# Editing a minibinder against Rv3488

The target is the transcriptional regulator Rv3488.

Target sequence: MREFQRAAVRLHILHHAADNEVHGAWLTQELSRHGYRVSPGTLYPTLHRLEADGLLVSEQRVVDGRARRVYRATPAGRAALTEDRRALEELAREVLGGQSHTAGNGT

Starting binder sequence: MLSDEHADLLIEGLRIFLEGSPDSFDKMDEAVFKFSKVLNEEQIDMVFKIIAKTSGGDKEAAKKAIEEAQIGNEKAKIVMEIVNKILQ

Structure prediction before any mutation:
Amino acid sequence: MREFQRAAVRLHILHHAADNEVHGAWLTQELSRHGYRVSPGTLYPTLHRLEADGLLVSEQRVVDGRARRVYRATPAGRAALTEDRRALEELAREVLGGQSHTAGNGT
Amino acid sequence: MLSDEHADLLIEGLRIFLEGSPDSFDKMDEAVFKFSKVLNEEQIDMVFKIIAKTSGGDKEAAKKAIEEAQIGNEKAKIVMEIVNKILQ
């Protein structure tokens, strides 16, 4: 359970950070809309690890007198997202889509 | 190694985690900014390792991470108390 939640959180972070700047409060609201409840103890270490791995960059921003750390995907982060999507797609086909599938009919 | 001042930042982050209030993510954003101002990269890694092991529910891994951070006895007791509350 927790390992799947972590993988889903990682993918959601990279997915949203590829197109937009994201921050923790926004991410938790977005994840909740998709049925994922995430604690600060899961979210922030995940953001830190992704940045330490070079998949995200962040900067300090002040919004309405409140300090926020915003994150964006790097080119490496976008590449990792593409690779993770492919791996997820293959796993879903194997687990959900029919393990008895035979190759195409006559090519 | 985390000095007592550095351990206070860890304690702040763990208390925000324990509280879990609606504004805890805004509070954590502020705490992470303090981490970057006060802690070096190795120390930040230690802090986030303790938080992550606690979030993962592995009490022994969290305890080991706390020991590896070489926190003074008084602060280490406070850290363990908060971790135990999170894991209950």

Every structure and every effect on binding described here comes from computation, not experiment.

## Binder helices 2 and 3, around target Y44 and H48

Binder F25, in helix 2, rests against target A25, T28, S39, P40, L43 and Y44, with a backbone hydrogen bond to Y44. How does F25N affect binding strength?

Predicted binding strength decreases, and the variant cannot be placed reliably on the target. A small, polar asparagine probably cannot cover the surface that the ring does. The starting design remains the current lead.

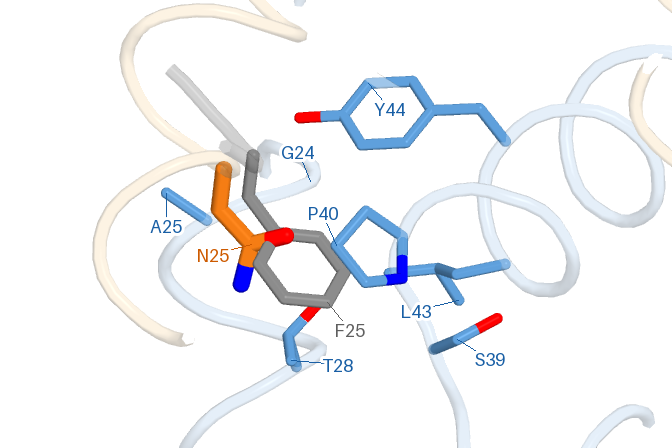
F25N, with the old side chain gray, the new one orange, and target residues including A25, T28, P40 and Y44 blue. Here and below, any dashes link polar atoms that lie close in one sampled model; the text goes by what most predictions agree on, which may be fewer bonds.

Binder I44, in helix 3, only grazes target H48. Is the I44K variant predicted to be the better binder?

Yes, it is predicted to be better and becomes the current lead. K44 also just grazes target H48, while binder F17 loses contact with target S39. These contacts do not explain the gain.

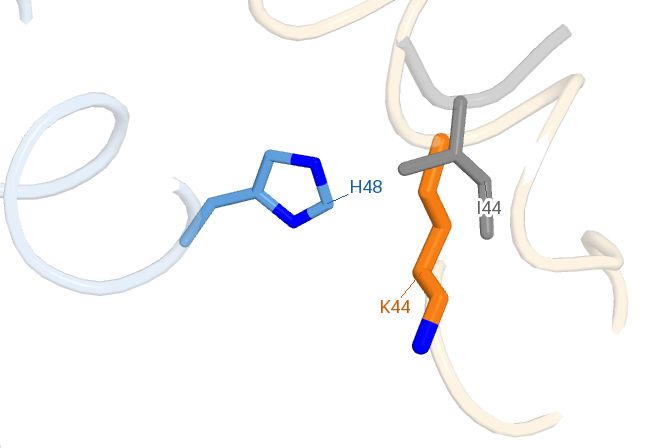
I44K beside target H48.

Binder D29, in helix 2, hydrogen-bonds to target H23 and Y44 and the backbone of G24 and A25. It also lies against target Y44 and forms a salt bridge with R68. What does D29F mean for target engagement?

Engagement is predicted to be much weaker, and no dependable bound arrangement emerges. Phenylalanine offers neither a charge nor side-chain hydrogen bonds, which likely makes it a poor match for this polar site.

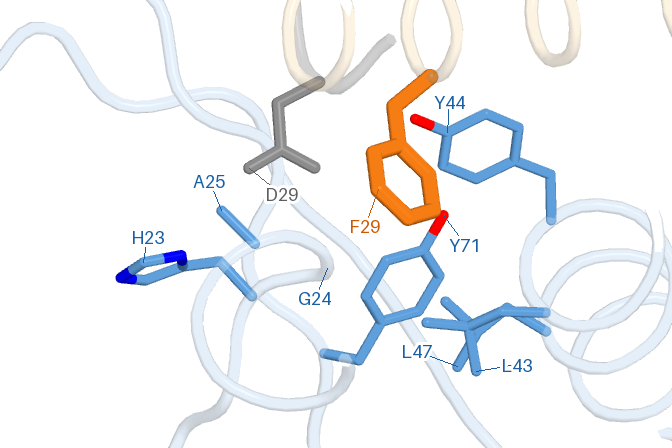
D29F among target H23, G24, A25 and Y44.

In binder helix 2, M28 touches target P40 and Y44, and V32 touches target Y44 and R69. Is binding preserved, improved or reduced following M28Y with V32W?

Predicted binding is greatly reduced. Y28 keeps only target Y44, and W32 meets target H48 and R69. Binder F25 loses target S39 and its backbone hydrogen bond to Y44, and binder S55 loses a hydrogen bond to target S39. The larger rings may disturb the fit, though neither edit can be blamed alone.

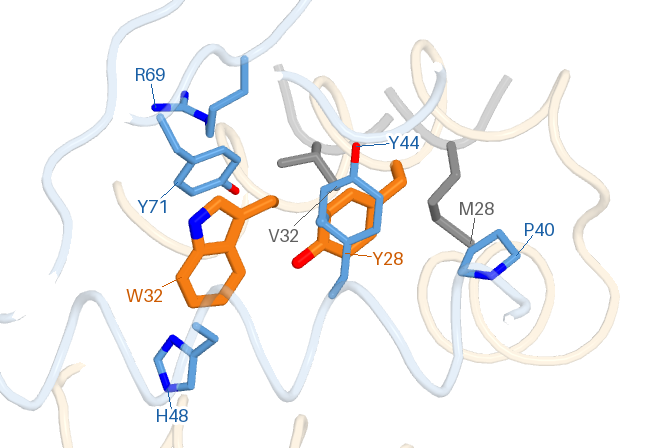
M28Y and V32W near target P40, Y44, H48 and R69.

The next step returns to binder D29, with its hydrogen bonds and its salt bridge to target R68. How does D29L affect complex formation?

Complex formation is predicted to be strongly disfavoured, with no trustworthy placement of the binder. Leucine is much nearer to aspartate in size than phenylalanine is, so lost polar contacts seem a likelier cause than bulk alone.

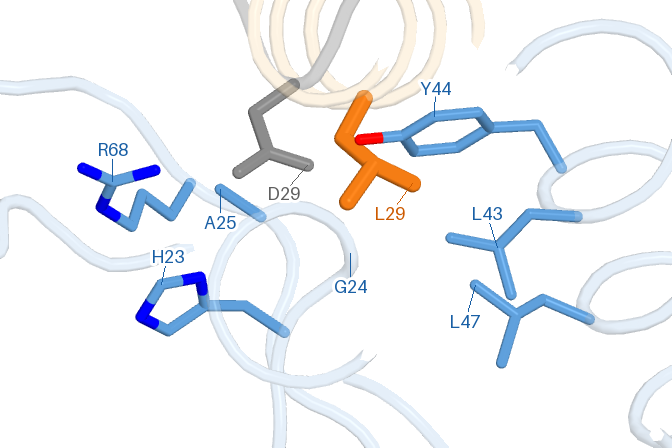
D29L laid onto the earlier design's pose, near target H23, Y44 and R68.

## The target's G41 and P45 surface and its surroundings

Binder A52, in helix 3, sits against target P45. What is the impact of A52G on binding strength?

Predicted strength is essentially unaffected, and the edit is not kept. G52 only brushes target G41 and P45, suggesting that the alanine methyl contributes little.

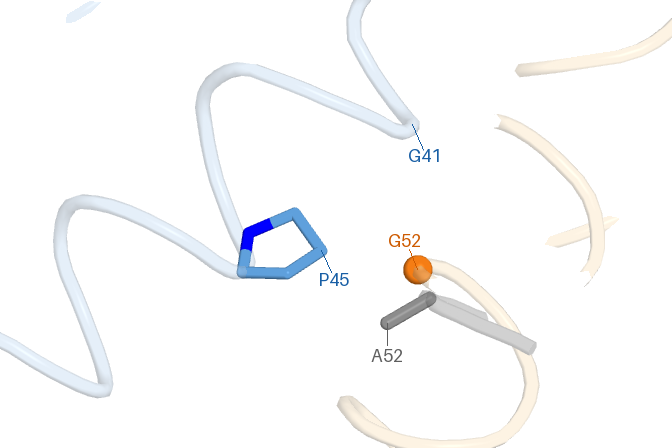
A52G opposite target G41 and P45.

Binder F33, in helix 2, contacts target Q60 and A67, with a backbone hydrogen bond to Q60. Binder F48, in helix 3, covers target Y44, P45 and H48. Is the variant with F33Q and F48S predicted to bind better?

No, it is predicted to be far worse, and its position on the target is uncertain. Losing aromatic packing is a plausible cause, but this step cannot separate the edits.

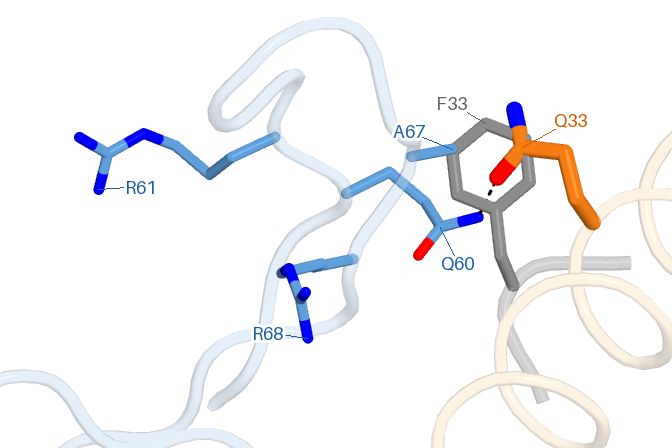
F33Q with target Q60, R61, A67 and R68.

Binder I51, in helix 3, leans on target G41 and P45. What is the consequence of I51N for engagement?

Much weaker engagement is expected. N51 scarcely reaches either residue, although binder F17 regains target S39. Glycine and proline present a largely nonpolar surface that probably suits isoleucine better than an amide.

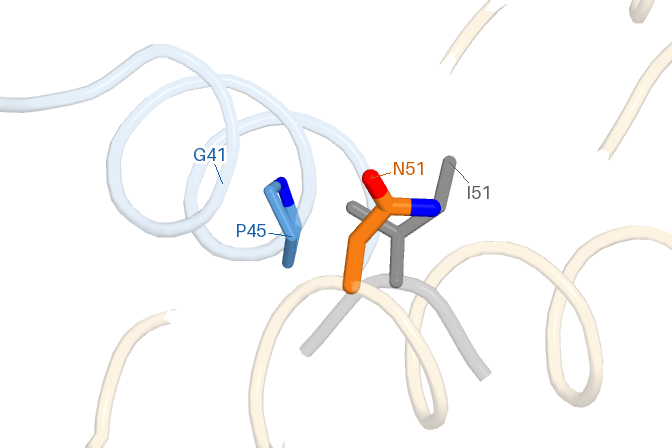
I51N facing target G41 and P45.

Binder F25 still spans target A25, T28, S39, P40, L43 and Y44. Does F25Y preserve, improve or reduce binding?

Predicted binding is preserved, and the current lead keeps F25. Y25 retains most contacts and adds a hydrogen bond to the backbone of target V38, but stops packing against Y44. Binder G56 also loses its backbone hydrogen bond to target R2. Set beside F25N, this suggests that the site favours an aromatic ring.

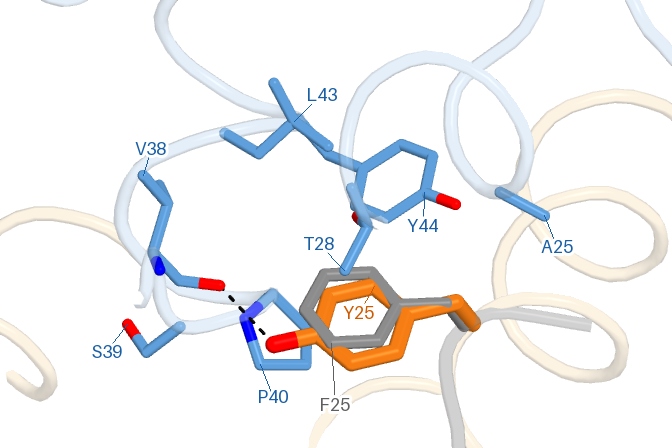
F25Y among target T28, V38, P40, L43 and Y44.

Binder F48 lies across target Y44, P45 and H48. What does F48V do to complex formation?

Complex formation is predicted to be heavily disfavoured, and no convincing binding geometry remains. Valine is hydrophobic, but probably too short to replace the ring, and its branching suits a helix less well.

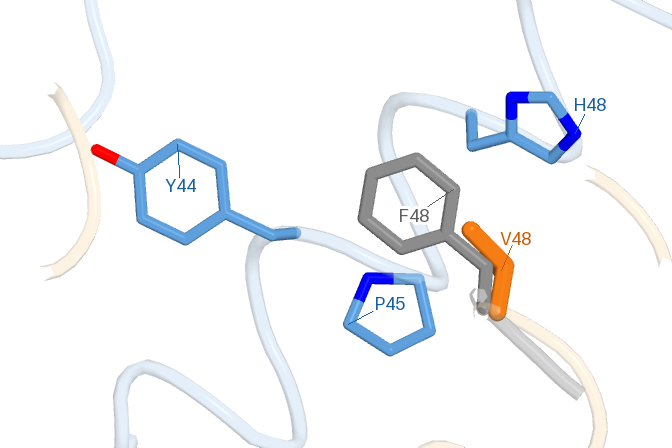
F48V beside target Y44, P45 and H48.

## Binder helix 2 and the target strands

Binder F17, in helix 1, touches target G41, while binder F33 contacts target Q60 and A67. How does F17H with F33S affect binding strength?

Computed strength is about the same, and neither edit is carried forward. H17 skims target S39, P40 and G41, S33 still touches target Q60, and binder D29 gains packing against target R68. Neither phenylalanine appears essential in this background.

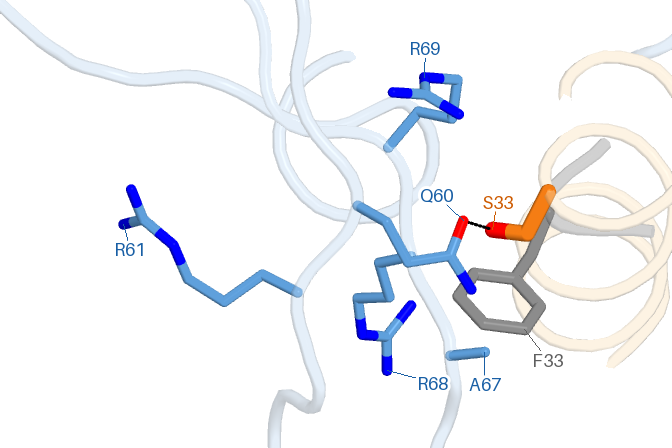
F33S near target Q60, A67, R68 and R69.

Binder D29 holds its polar network around target Y44 and R68, whereas binder K37, also in helix 2, hardly reaches target Q60. Is the variant with D29S and K37G predicted to be the better binder?

No, it is predicted to be far worse and has no reliable pose. Losing the carboxylate would fit the earlier D29 results, but glycine may also loosen the helix, and the effects are not separated.

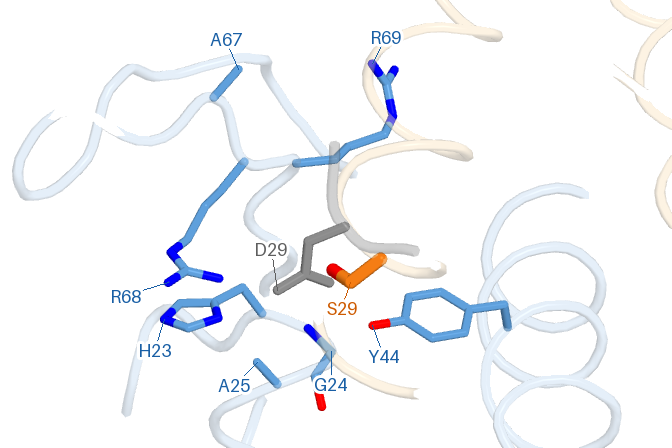
D29S laid onto the earlier design's pose, near target H23, Y44, R68 and R69.

Binder S36, in helix 2, hydrogen-bonds to target R69. What follows for engagement from S36D?

Engagement is predicted to be much stronger, and this variant becomes the current lead. D36 forms a salt bridge with target R69, and that charge pairing probably drives the gain. Binder D29 now touches target R69 and hydrogen-bonds to its backbone, giving up the R68 salt bridge. Binder F25 gains target G24, while binder M28 and V32 lose target P40 and Y44, respectively.

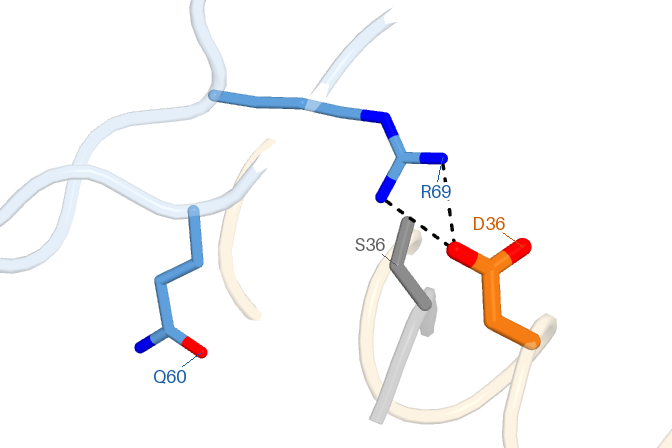
S36D with target Q60 and R69.

In binder helix 2, D26 touches target R66 and forms a salt bridge with it, and V32 rests against target R69. Is binding preserved, improved or reduced following D26E with V32T?

Predicted binding is improved, and both edits join the current lead. E26 touches target R66 without the salt bridge, T32 makes side-chain and backbone hydrogen bonds with target R69, and binder F33 gains contact with target A67. Threonine adds a hydroxyl to a valine-like shape, which may suit the arginine, but neither edit is tested alone.

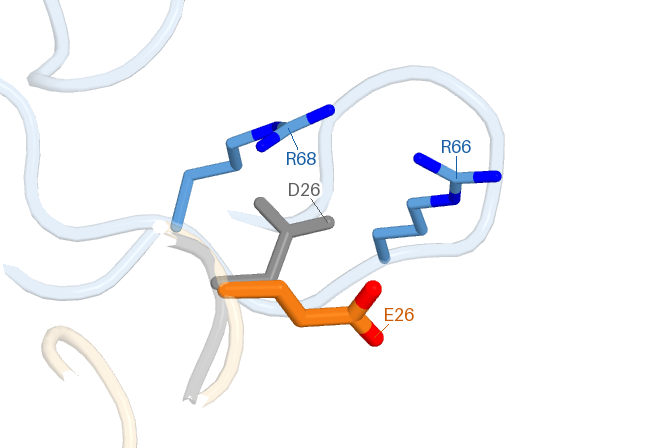
D26E near target R66 and R68.

Binder F33 now lies along target Q60, A67, R68 and R69. How does F33S alone affect complex formation?

Complex formation is predicted to be strongly disfavoured. S33 merely brushes target Q60, binder D29 loses its contacts with target R69, and binder F25 loses target G24. Serine is tolerated alongside F17H in the earlier background, so the ring probably matters more now that it covers more of the strands.

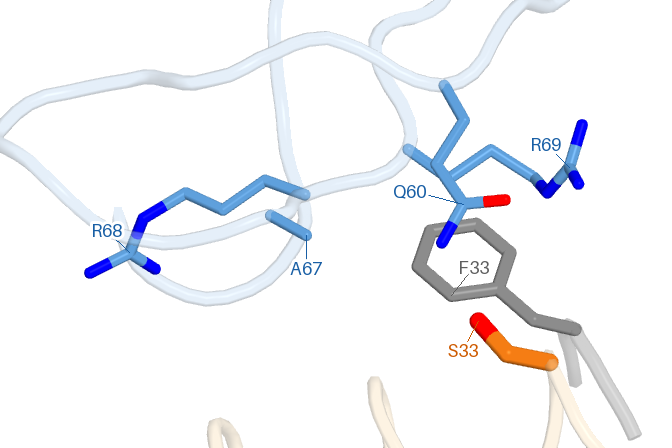
F33S opposite target Q60, A67, R68 and R69.

Binder F17 currently touches target S39 and G41, and binder F33 covers that same strand surface. What is the impact of F17H with F33R on binding strength?

Predicted strength decreases sharply. H17 keeps target G41, and R33 touches target Q60 and A67, hydrogen-bonding to the A67 backbone. Binder T32 gains target Y44, but binder F25 loses packing against target G24, A25 and Y44. A positive charge may sit poorly near target R68 and R69, though F17H could contribute too.

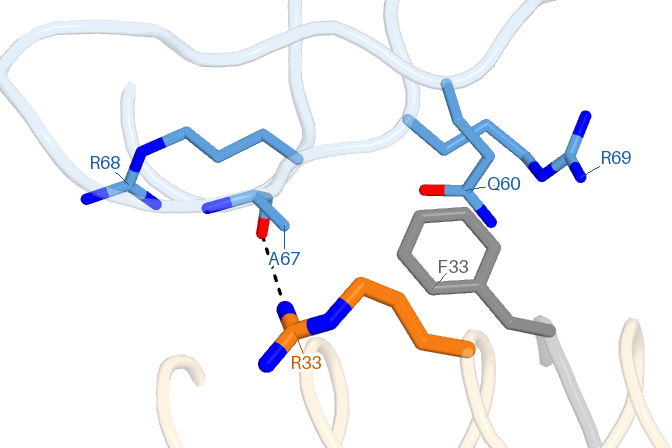
F33R beside target Q60, A67, R68 and R69.

Binder D29 contacts target Y44, R68 and R69, hydrogen-bonding to Y44 and the R69 backbone. Binder T32 also hydrogen-bonds to target R69. Is the variant with D29E and T32I predicted to bind better?

No, it is predicted to be far worse. E29 keeps target Y44 and forms a salt bridge with R68, while I32 rests against target Y44. Both lose target R69, as does binder F33, and binder F25 loses target G24 and its backbone hydrogen bond to Y44. The dismantled network around target R69 is a likely cause, with each edit's share unknown.

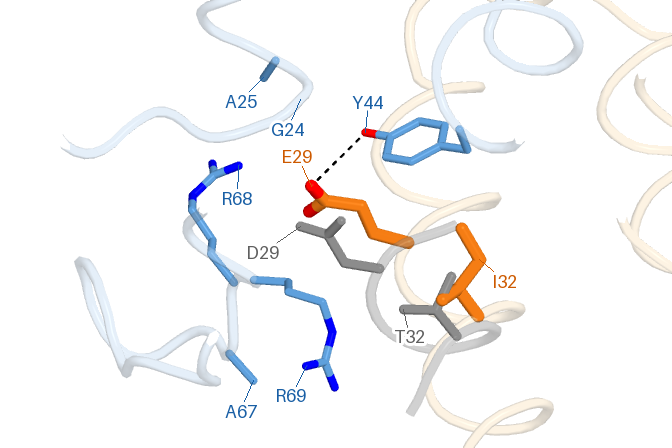
D29E and T32I near target Y44, A67, R68 and R69.

## The whole interface

The best design carries D26E, V32T, S36D and I44K. It is predicted to bind far better than the start, and its interface is modelled with confidence.

Final binder sequence: MLSDEHADLLIEGLRIFLEGSPDSFEKMDEATFKFDKVLNEEQKDMVFKIIAKTSGGDKEAAKKAIEEAQIGNEKAKIVMEIVNKILQ

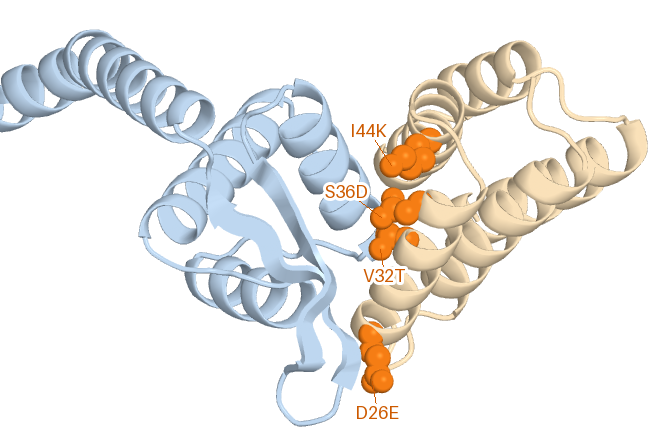
The final complex, with the target pale blue, the binder pale orange, and side chains that differ from the start as orange spheres.

Against the target's helices, the predictions favour an aromatic ring at binder position 25, phenylalanine at 48 over target Y44, P45 and H48, and a hydrophobic side chain at 51 over target G41 and P45. They also prefer lysine to isoleucine at binder position 44, for no evident structural reason.

Around target R69, they favour aspartate at binder positions 29 and 36, threonine at 32 (tested only with E26), and phenylalanine at 33 once that network is present. They argue against shrinking binder F25 or F48, making I51 polar, replacing D29, or placing bulky rings at 28 and 32 together.